Researcher: The target is nuclear transport factor 2 from Trypanosomatidae: MSFQEIGTGFIRQYYEFFSKNRTQLAGVYRPTSLMTWVGEQIQGGENIMARFANLSFDEALFKTEDIDCHPSLSGGVLVVVNGEVLLKGESHPLKFNDVFHLAQEGSQWYISNQIFRIVGGGGH

The starting antibody Fv, numbered sequentially along its heavy (HC) and light (LC) chains, is: VH: QVQLVQSGAEVKKPGSSVKVSCKASGYTFSSYAISWVRQAPGQGLEWIGGILSYNGKANYNAKFQGRVTITVDKSTTTAYMELSSLRSEDTAVYFCARKNPFLSPHGLDVWGQGTTVTVSS VL: DIQMTQSPSSLSASVGDRVTITCKASQSISKYLAWYQQKPGKAPKFLIYAKSSLESGVPDRFSGSGSGTDFTLTISSLQPEDFATYFCQQNYTNYFTFGQGTKLEIK

The two are predicted to dock like this:
């Protein structure tokens, strides 16, 4: 129960920040965070935020369809998201899967691992 | 309706320990963090440590490492701070405060009323 | 540890005055700064976070600005209830550190 509230609440805030105030996402990553973004591994919050800064927030509109949450062995939360993303200039949304592991540093949650994939597409 | 209610004032002798409680109500306890902050008479605010209520994992200001223990009891929605080997300079008001554990820009949004701890012989 | 230095340490002003309190971080904290108001014998009250967002119930005469290392709290027209001590706090790291405080007194 608690892990579902934690994960669901995090995901709603995450995509809202991505769309409206992307710089706020800096606080959810750490130097030890690892993200795979459409096949590219990106190590560390600075590098992840640099990647996001090269995107216009008008170029990606996220719609979450499913959010599944489990406790992890280390007291963290595993989150799996399925949904659609519409890129600016495209007429058809792409299905995506986004996997998060929420870990603790101090008394805050952060993303220790994230894997973002386009589902059923050509791999961009 | 969100409240943090702390235990009452304490008078302690040097070398002893004190344990302050912080009862939370009006929100989902396991979804937030609790921090402990103290204020010596006429002084500023000093962060002692914090705890994630979900898993009970705490972190501490290095100044207090080894003398402080922060815990939670999810069944009573209560956080505790225990400070040992008390000295006269530990005389202060001790506050608990709630923090959203995901959004760093938000501060400590709800505070307890404070617990005065006086260390004297 | 990120050190937070407030200035001035104390300030005398009159009702209706415009007041500016500054807070400087020893290293960049991006926008992760909070301001608190504390009246004698009371717990601190969360006032404003970052440069832009007031908590519900905070009067609009309070505003925050800054980024990186330099931040300000401005009270545009002082009211009698605004005489208090003000603290800044960084929440960029997993430690929290506070400024030493700025006492705002009636002139």
């Amino acid at each position: 129960m608690s892990f579902q509230e934690i994960g669901t609440g995090f995901i709603r805030q995450y995509y809202e920040f991505f769309s409206k105030n992307r710089t706020q996402l800096a606080g959810v990553y750490r130097p030890t965070s690892l993200m795979t973004w459409v096949g590219e591994q990106i190590q560390g919050g600075e590098n992840i935020m640099a990647r996001f800064a090269n995107l216009s927030f008008d170029e990606a509109l996220f719609k979450t369809e499913d959010i599944d949450c489990h406790p992890s062995l280390s007291g963290g939360v595993l989150v799996v998201v399925n949904g659609e993303v519409l890129l600016k200039g495209e007429s058809h949304p792409l299905k995506f899967n986004d996997v998060f592991h929420l870990a603790q540093e101090g008394s805050q949650w952060y993303i220790s691992n994230q894997i973002f994939r386009i589902v059923g597409g050509g791999g961009h | 309706q969100v409240q943090l209610v702390q235990s009452g004032a304490e008078v302690k002798k040097p070398g002893s320990s004190v344990k302050v409680s912080c009862k939370a109500s009006g929100y989902t306890f396991s979804s937030y963090a609790i921090s402990w902050v103290r204020q010596a008479p006429g002084q500023g605010l000093e962060w002692i440590g914090g705890i994630l209520s979900y898993n009970g994992k705490a972190n501490y200001n290095a100044k207090f490492q080894g003398r402080v223990t922060i815990t939670v009891d999810k069944s009573t929605t209560t956080a505790y701070m225990e400070l040992s080997s008390l000295r006269s300079e530990d005389t202060a008001v001790y506050f608990c405060a709630r923090k959203n554990p995901f959004l760093s820009p938000h501060g400590l949004d709800v505070w307890g009323q404070g617990t005065t701890v006086t260390v004297s012989s | 540890d990120i050190q937070m230095t407030q200035s001035p340490s104390s300030l005398s002003a009159s009702v209706g005055d415009r007041v500016t309190i500054t807070c400087k971080a020893s290293q960049s904290i991006s926008k992760y700064l909070a301001w608190y108001q504390q009246k004698p014998g009371k717990a601190p009250k969360f006032l404003i976070y970052a440069k832009s967002s007031l908590e519900s119930g905070v009067p609009d005469r309070f505003s925050g600005s800054g980024s990186g290392t330099d931040f300000t709290l401005t009270i545009s027209s002082l009211q009698p209830e605004d005489f208090a001590t003000y603290f800044c706090q960084q929440n960029y790291t997993n430690y929290f550190t506070f400024g030493q405080g700025t006492k705002l007194e009636i002139k």

Modeller: All structures and binding outcomes here are computed predictions, not measurements.

Researcher: Would swapping the starting design for the HC Phe102→Arg variant improve it?

Modeller: No, it is a predicted setback. This CDR-H3 phenylalanine rests against target Ile6, Phe10 and Trp109, while the arginine variant has no reliable placement. A charge probably suits that hydrophobic patch poorly.

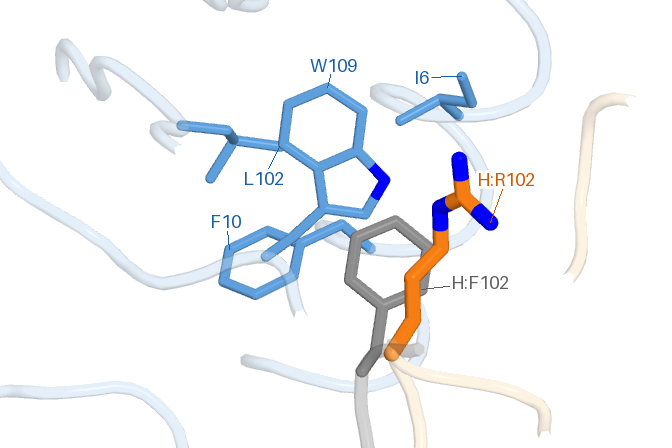
HC Phe102→Arg overlaid on the earlier pose, with the old side chain gray, the new orange, and target Ile6, Phe10 and Trp109 blue. Only one of the repeated predictions is pictured each time, with dashes for its possible hydrogen bonds; the text counts only contacts that most of the models share.

Researcher: Does HC Tyr54→Thr make the binder stickier?

Modeller: No, it is modelled as less sticky. The CDR-H2 tyrosine covers target Ser2, Phe3, Ile6 and Trp109. Threonine leaves the pose uncertain and may be too short to span them.

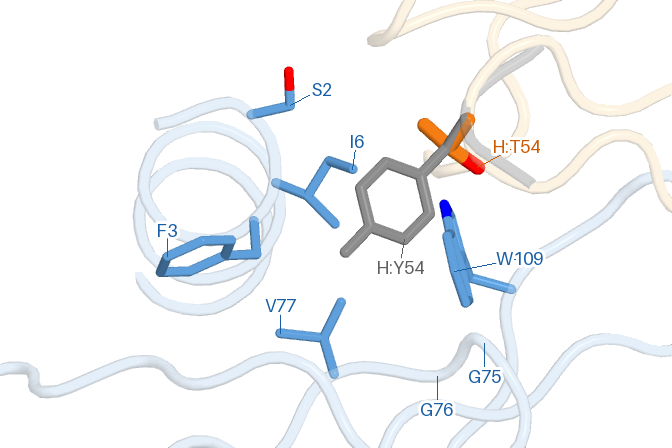
HC Tyr54→Thr overlaid near target Ser2, Phe3, Ile6 and Trp109.

Researcher: How would binding shift with HC Tyr54→Ile?

Modeller: It is expected to weaken. No dependable pose emerges, so a branched hydrophobic group apparently cannot replace tyrosine on that patch.

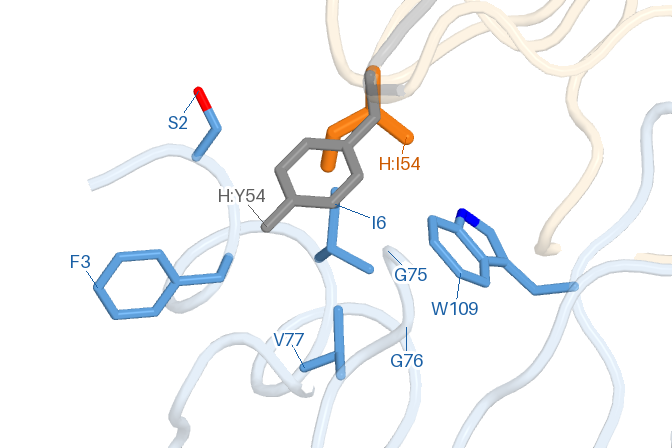
HC Tyr54→Ile overlaid near target Ser2, Phe3, Ile6 and Trp109.

Researcher: Does HC Lys99→Gln leave binding unchanged?

Modeller: No, predicted binding goes down. This CDR-H3 lysine hydrogen-bonds to target Gln108. The variant's placement is unclear, but shorter, neutral glutamine may not sustain that bond.

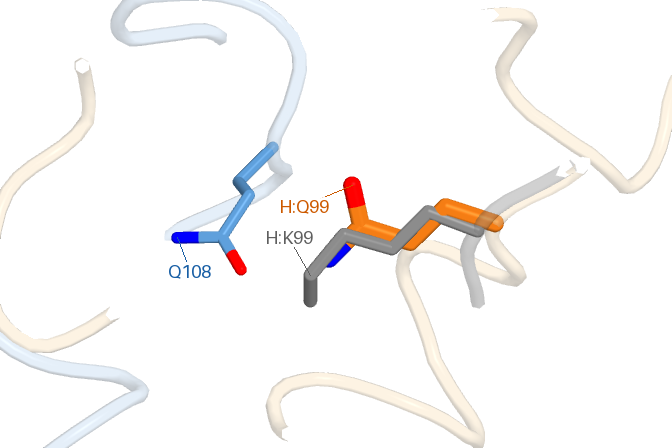
HC Lys99→Gln superimposed beside target Gln108.

Researcher: Would HC Ala58→Gln be an improvement?

Modeller: No, a computed setback. This CDR-H2 alanine has no consistent target contact and the variant has no settled pose, so contacts do not explain the loss.

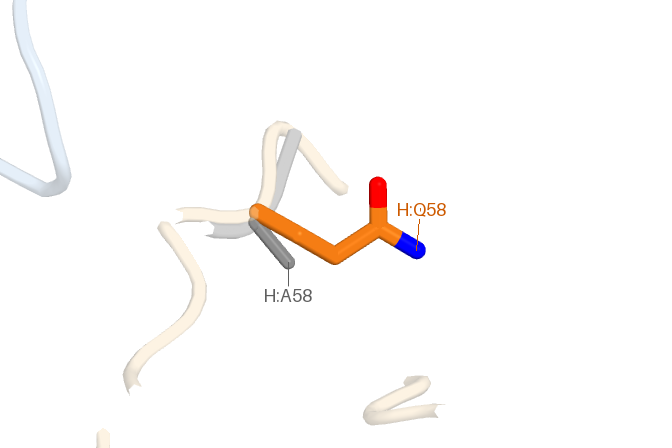
HC Ala58→Gln on the earlier pose, with no target residue close enough to draw.

Researcher: Is the binder stickier with HC Tyr54→Phe?

Modeller: No, less sticky in the prediction. Phenylalanine retains the ring that meets target Ile6 and Trp109, yet the pose becomes doubtful. Since threonine and isoleucine also lose, the position seems to need ring and hydroxyl together.

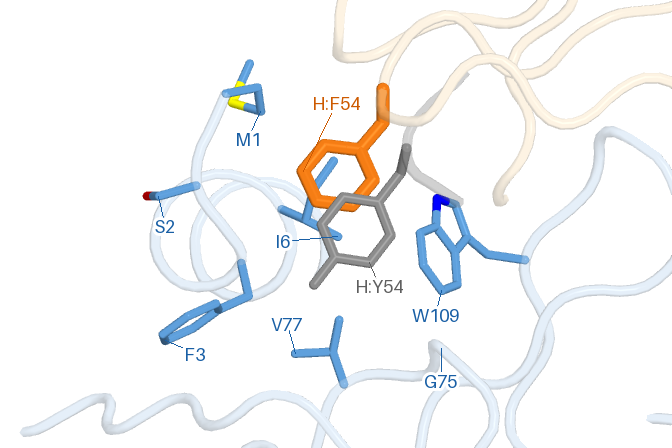
HC Tyr54→Phe with target Ser2, Phe3, Ile6 and Trp109.

Researcher: What happens to binding with HC Asn59→Ser?

Modeller: It is predicted to weaken. The CDR-H2 asparagine lies against target Gly106. Serine gives no trustworthy pose and may offer too little surface there.

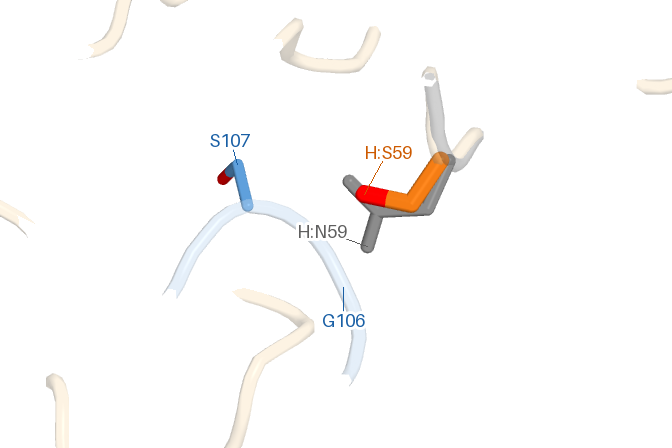
HC Asn59→Ser overlaid beside target Gly106 and Ser107.

Researcher: Does binding stay the same with HC Asn59→Gln?

Modeller: No, modelled binding drops. Glutamine keeps the amide, but the pose is again unresolved. With smaller and longer replacements both losing, asparagine's particular fit against target Gly106 may matter.

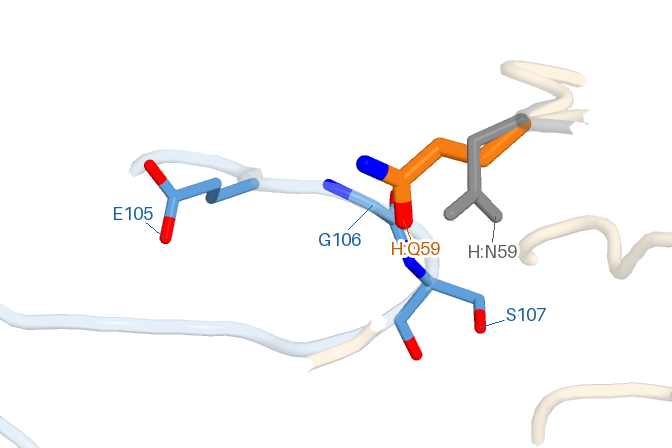
HC Asn59→Gln overlaid beside target Glu105, Gly106 and Ser107.

Researcher: Would switching to HC Leu52→Gln improve the design?

Modeller: No, it is an expected setback. This CDR-H2 leucine nestles against target Gln104, Ser107 and Trp109. The variant cannot be placed reliably, and a polar amide probably packs less well there.

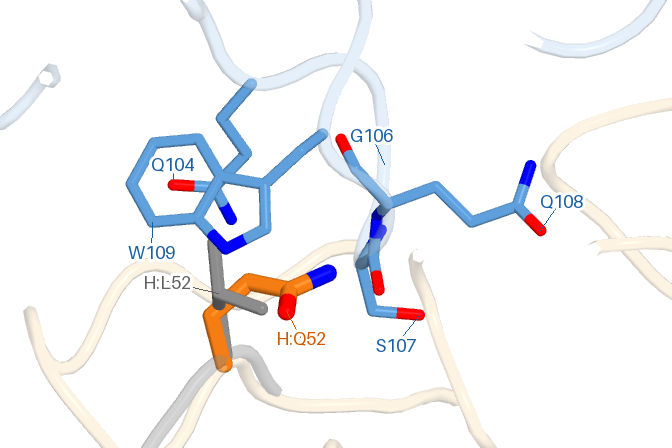
HC Leu52→Gln superimposed near target Gln104, Ser107 and Trp109.

Researcher: Does HC Gly50→Ser make it stickier?

Modeller: No, it is computed to be less sticky. The CDR-H2 glycine only grazes target Ser107, and serine leaves the binding mode uncertain, perhaps by crowding the loop. The starting design remains the current lead.

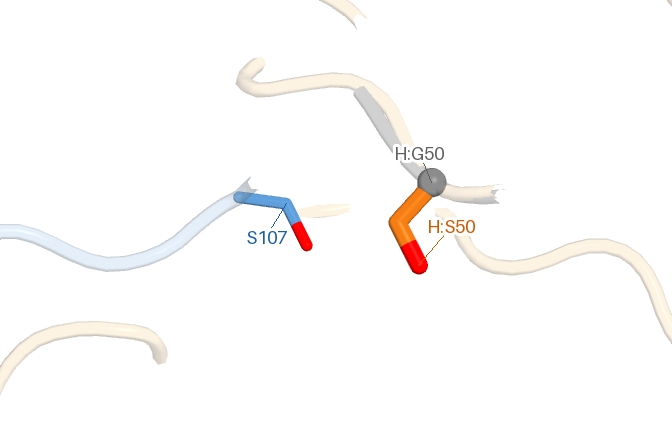
HC Gly50→Ser overlaid beside target Ser107.

Researcher: How would binding shift if the binder took on HC Ser104→Lys?

Modeller: It is predicted to strengthen greatly, and this variant becomes the current lead. The CDR-H3 serine's hydrogen bond to target Gln108 gives way to lysine packing against target Gly27, despite the like charge of target Arg30 nearby. The backbones of HC Ile51 and HC Pro101 also gain hydrogen bonds to target Ser107 and Gln108, respectively. The longer side chain may help both loops seat better, outweighing any repulsion.

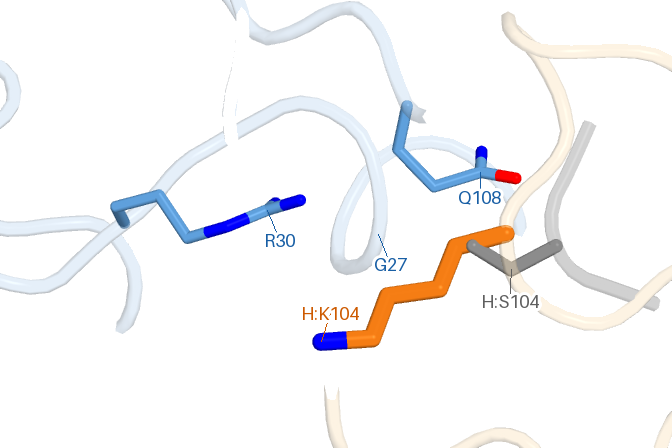
HC Ser104→Lys with target Gly27, Arg30 and Gln108.

Researcher: Does adding HC Leu52→Tyr leave binding unchanged?

Modeller: No, predicted binding falls sharply, so leucine stays. No credible pose replaces its packing against target Gln104, Ser107 and Trp109. Together with the glutamine round, this suggests a preference for a moderately sized, nonpolar side chain.

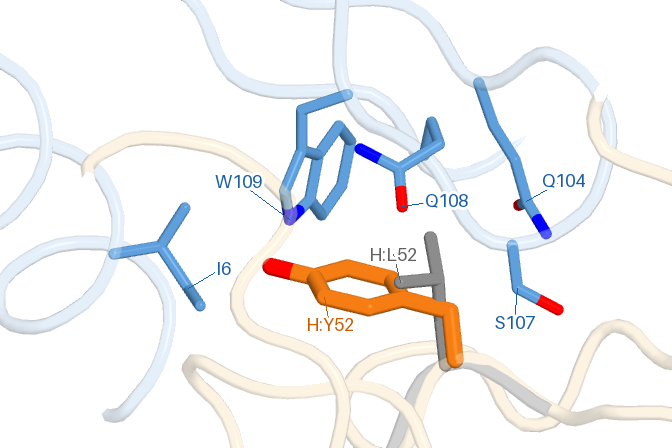
HC Leu52→Tyr overlaid near target Gln104, Ser107 and Trp109.

Researcher: Would swapping the current lead for its HC Pro101→Ile variant improve it?

Modeller: Yes, a large predicted improvement, which is carried forward. This CDR-H3 position keeps its packing and backbone-to-backbone hydrogen bond with target Trp109 but loses its backbone bond to target Gln108.

The pose also shifts. HC Thr28 and HC Tyr54 gain hydrogen bonds to target Arg12 and Gln104, respectively, and HC Ser30 meets target Glu5. HC Ile51 loses its bond to target Ser107, and HC Leu52 leaves target Gln104 and Trp109. Removing proline's backbone constraint while staying hydrophobic may let the binder settle against the target's helix.

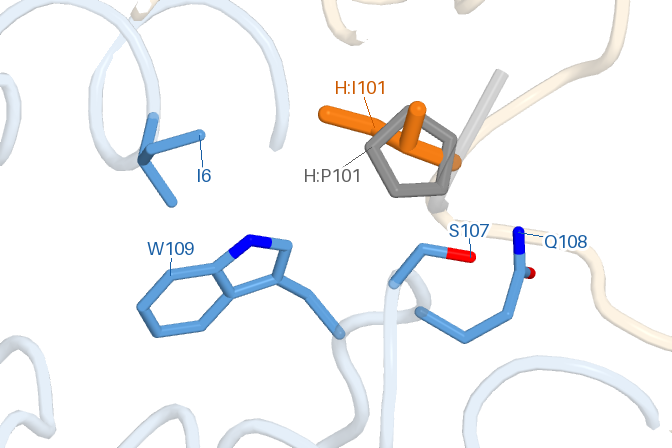
HC Pro101→Ile with target Ile6, Ser107, Gln108 and Trp109.

Researcher: Does HC Tyr32→Glu make this binder stickier?

Modeller: No, it is modelled as far less sticky and is not kept. The CDR-H1 tyrosine merely brushes target Gln13, and the variant has no convincing placement. That light contact cannot explain the loss, though the ring might support neighbouring loops.

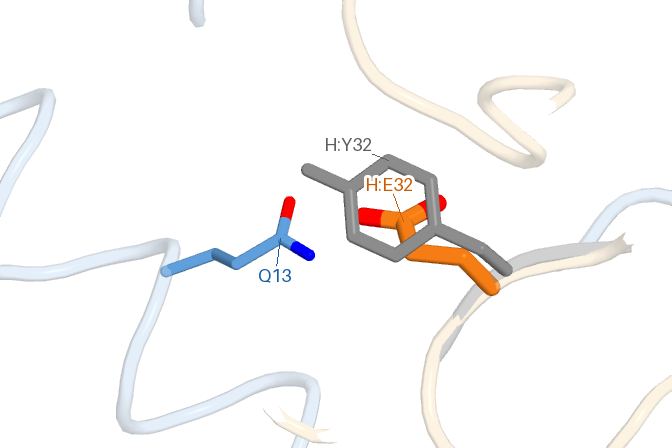
HC Tyr32→Glu superimposed beside target Gln13.

Researcher: How would binding respond to HC Pro105→Asp?

Modeller: It is expected to strengthen, making this the current lead. The CDR-H3 proline sits against target Gly27, whereas aspartate only skims target Ala26 and Gly27. The contacts do not account for the gain, which might come from altered loop flexibility or charge.

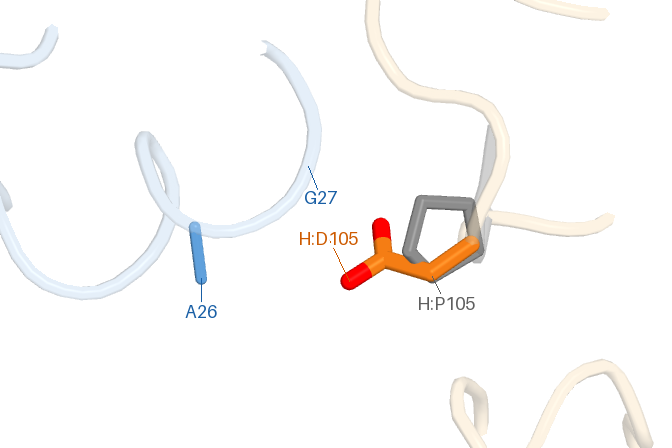
HC Pro105→Asp with target Ala26 and Gly27.

Researcher: Is binding unchanged by HC Asn100→Thr?

Modeller: No, computed binding goes down, so asparagine stays. Both residues at this CDR-H3 position hydrogen-bond to target Gln13 and, through the backbone, to target Gln108. HC Leu103 even gains contact with target Val28, leaving the decline unexplained by contacts.

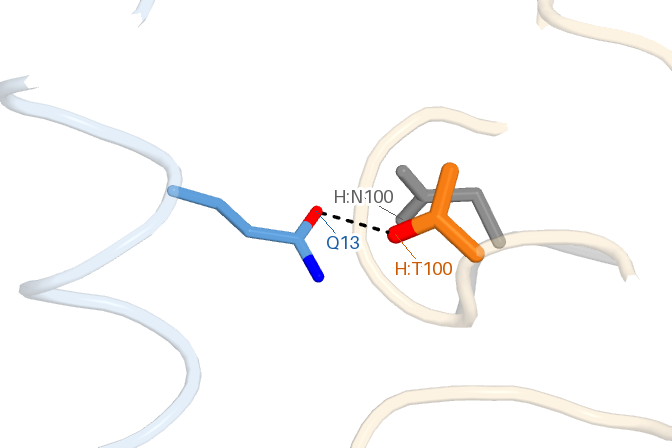
HC Asn100→Thr with target Gln13.

Researcher: Which design ranks highest overall?

Modeller: The one combining HC Ser104→Lys, HC Pro101→Ile and HC Pro105→Asp, which has a confidently modelled interface and is predicted to bind far better than the start: VH: QVQLVQSGAEVKKPGSSVKVSCKASGYTFSSYAISWVRQAPGQGLEWIGGILSYNGKANYNAKFQGRVTITVDKSTTTAYMELSSLRSEDTAVYFCARKNIFLKDHGLDVWGQGTTVTVSS VL: DIQMTQSPSSLSASVGDRVTITCKASQSISKYLAWYQQKPGKAPKFLIYAKSSLESGVPDRFSGSGSGTDFTLTISSLQPEDFATYFCQQNYTNYFTFGQGTKLEIK

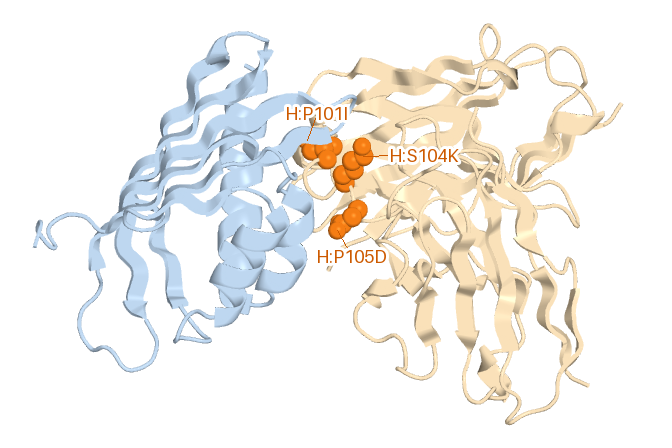
The whole final complex, with the target pale blue, the binder pale orange and the side chains that differ from the start as orange spheres.

Researcher: What does this target want from a binder?

Modeller: The predictions favor a hydrophobic centre in CDR-H3: HC Ile101 against target Trp109, aromatic HC Phe102 against target Ile6, Phe10 and Trp109, and HC Leu103 against target Phe17 and Gly27. In CDR-H2 they favor nonpolar HC Leu52 beside target Ser107, and both ring and hydroxyl at HC Tyr54, which ends up covering target Ser2 and Ile6 and hydrogen-bonding to target Gln104 and Trp109.

Polar partners surround that centre. In the final design, the long, positive HC Lys104 forms a salt bridge with target Glu105, as framework HC Lys74 does with target Glu5. Hydrogen bonds join HC Asn100 to target Gln13 and Gln108, HC Thr28 to target Arg12, and LC Asn94 to target Ser107.

The predictions prefer isoleucine and aspartate to the prolines at HC 101 and 105. They disfavor putting arginine at HC 102 or glutamate at HC 32, and making HC 52 polar or bulkier. Even conservative substitutions at HC 54, 59 and 100 lower predicted binding, so similar chemistry is no guarantee of a similar fit.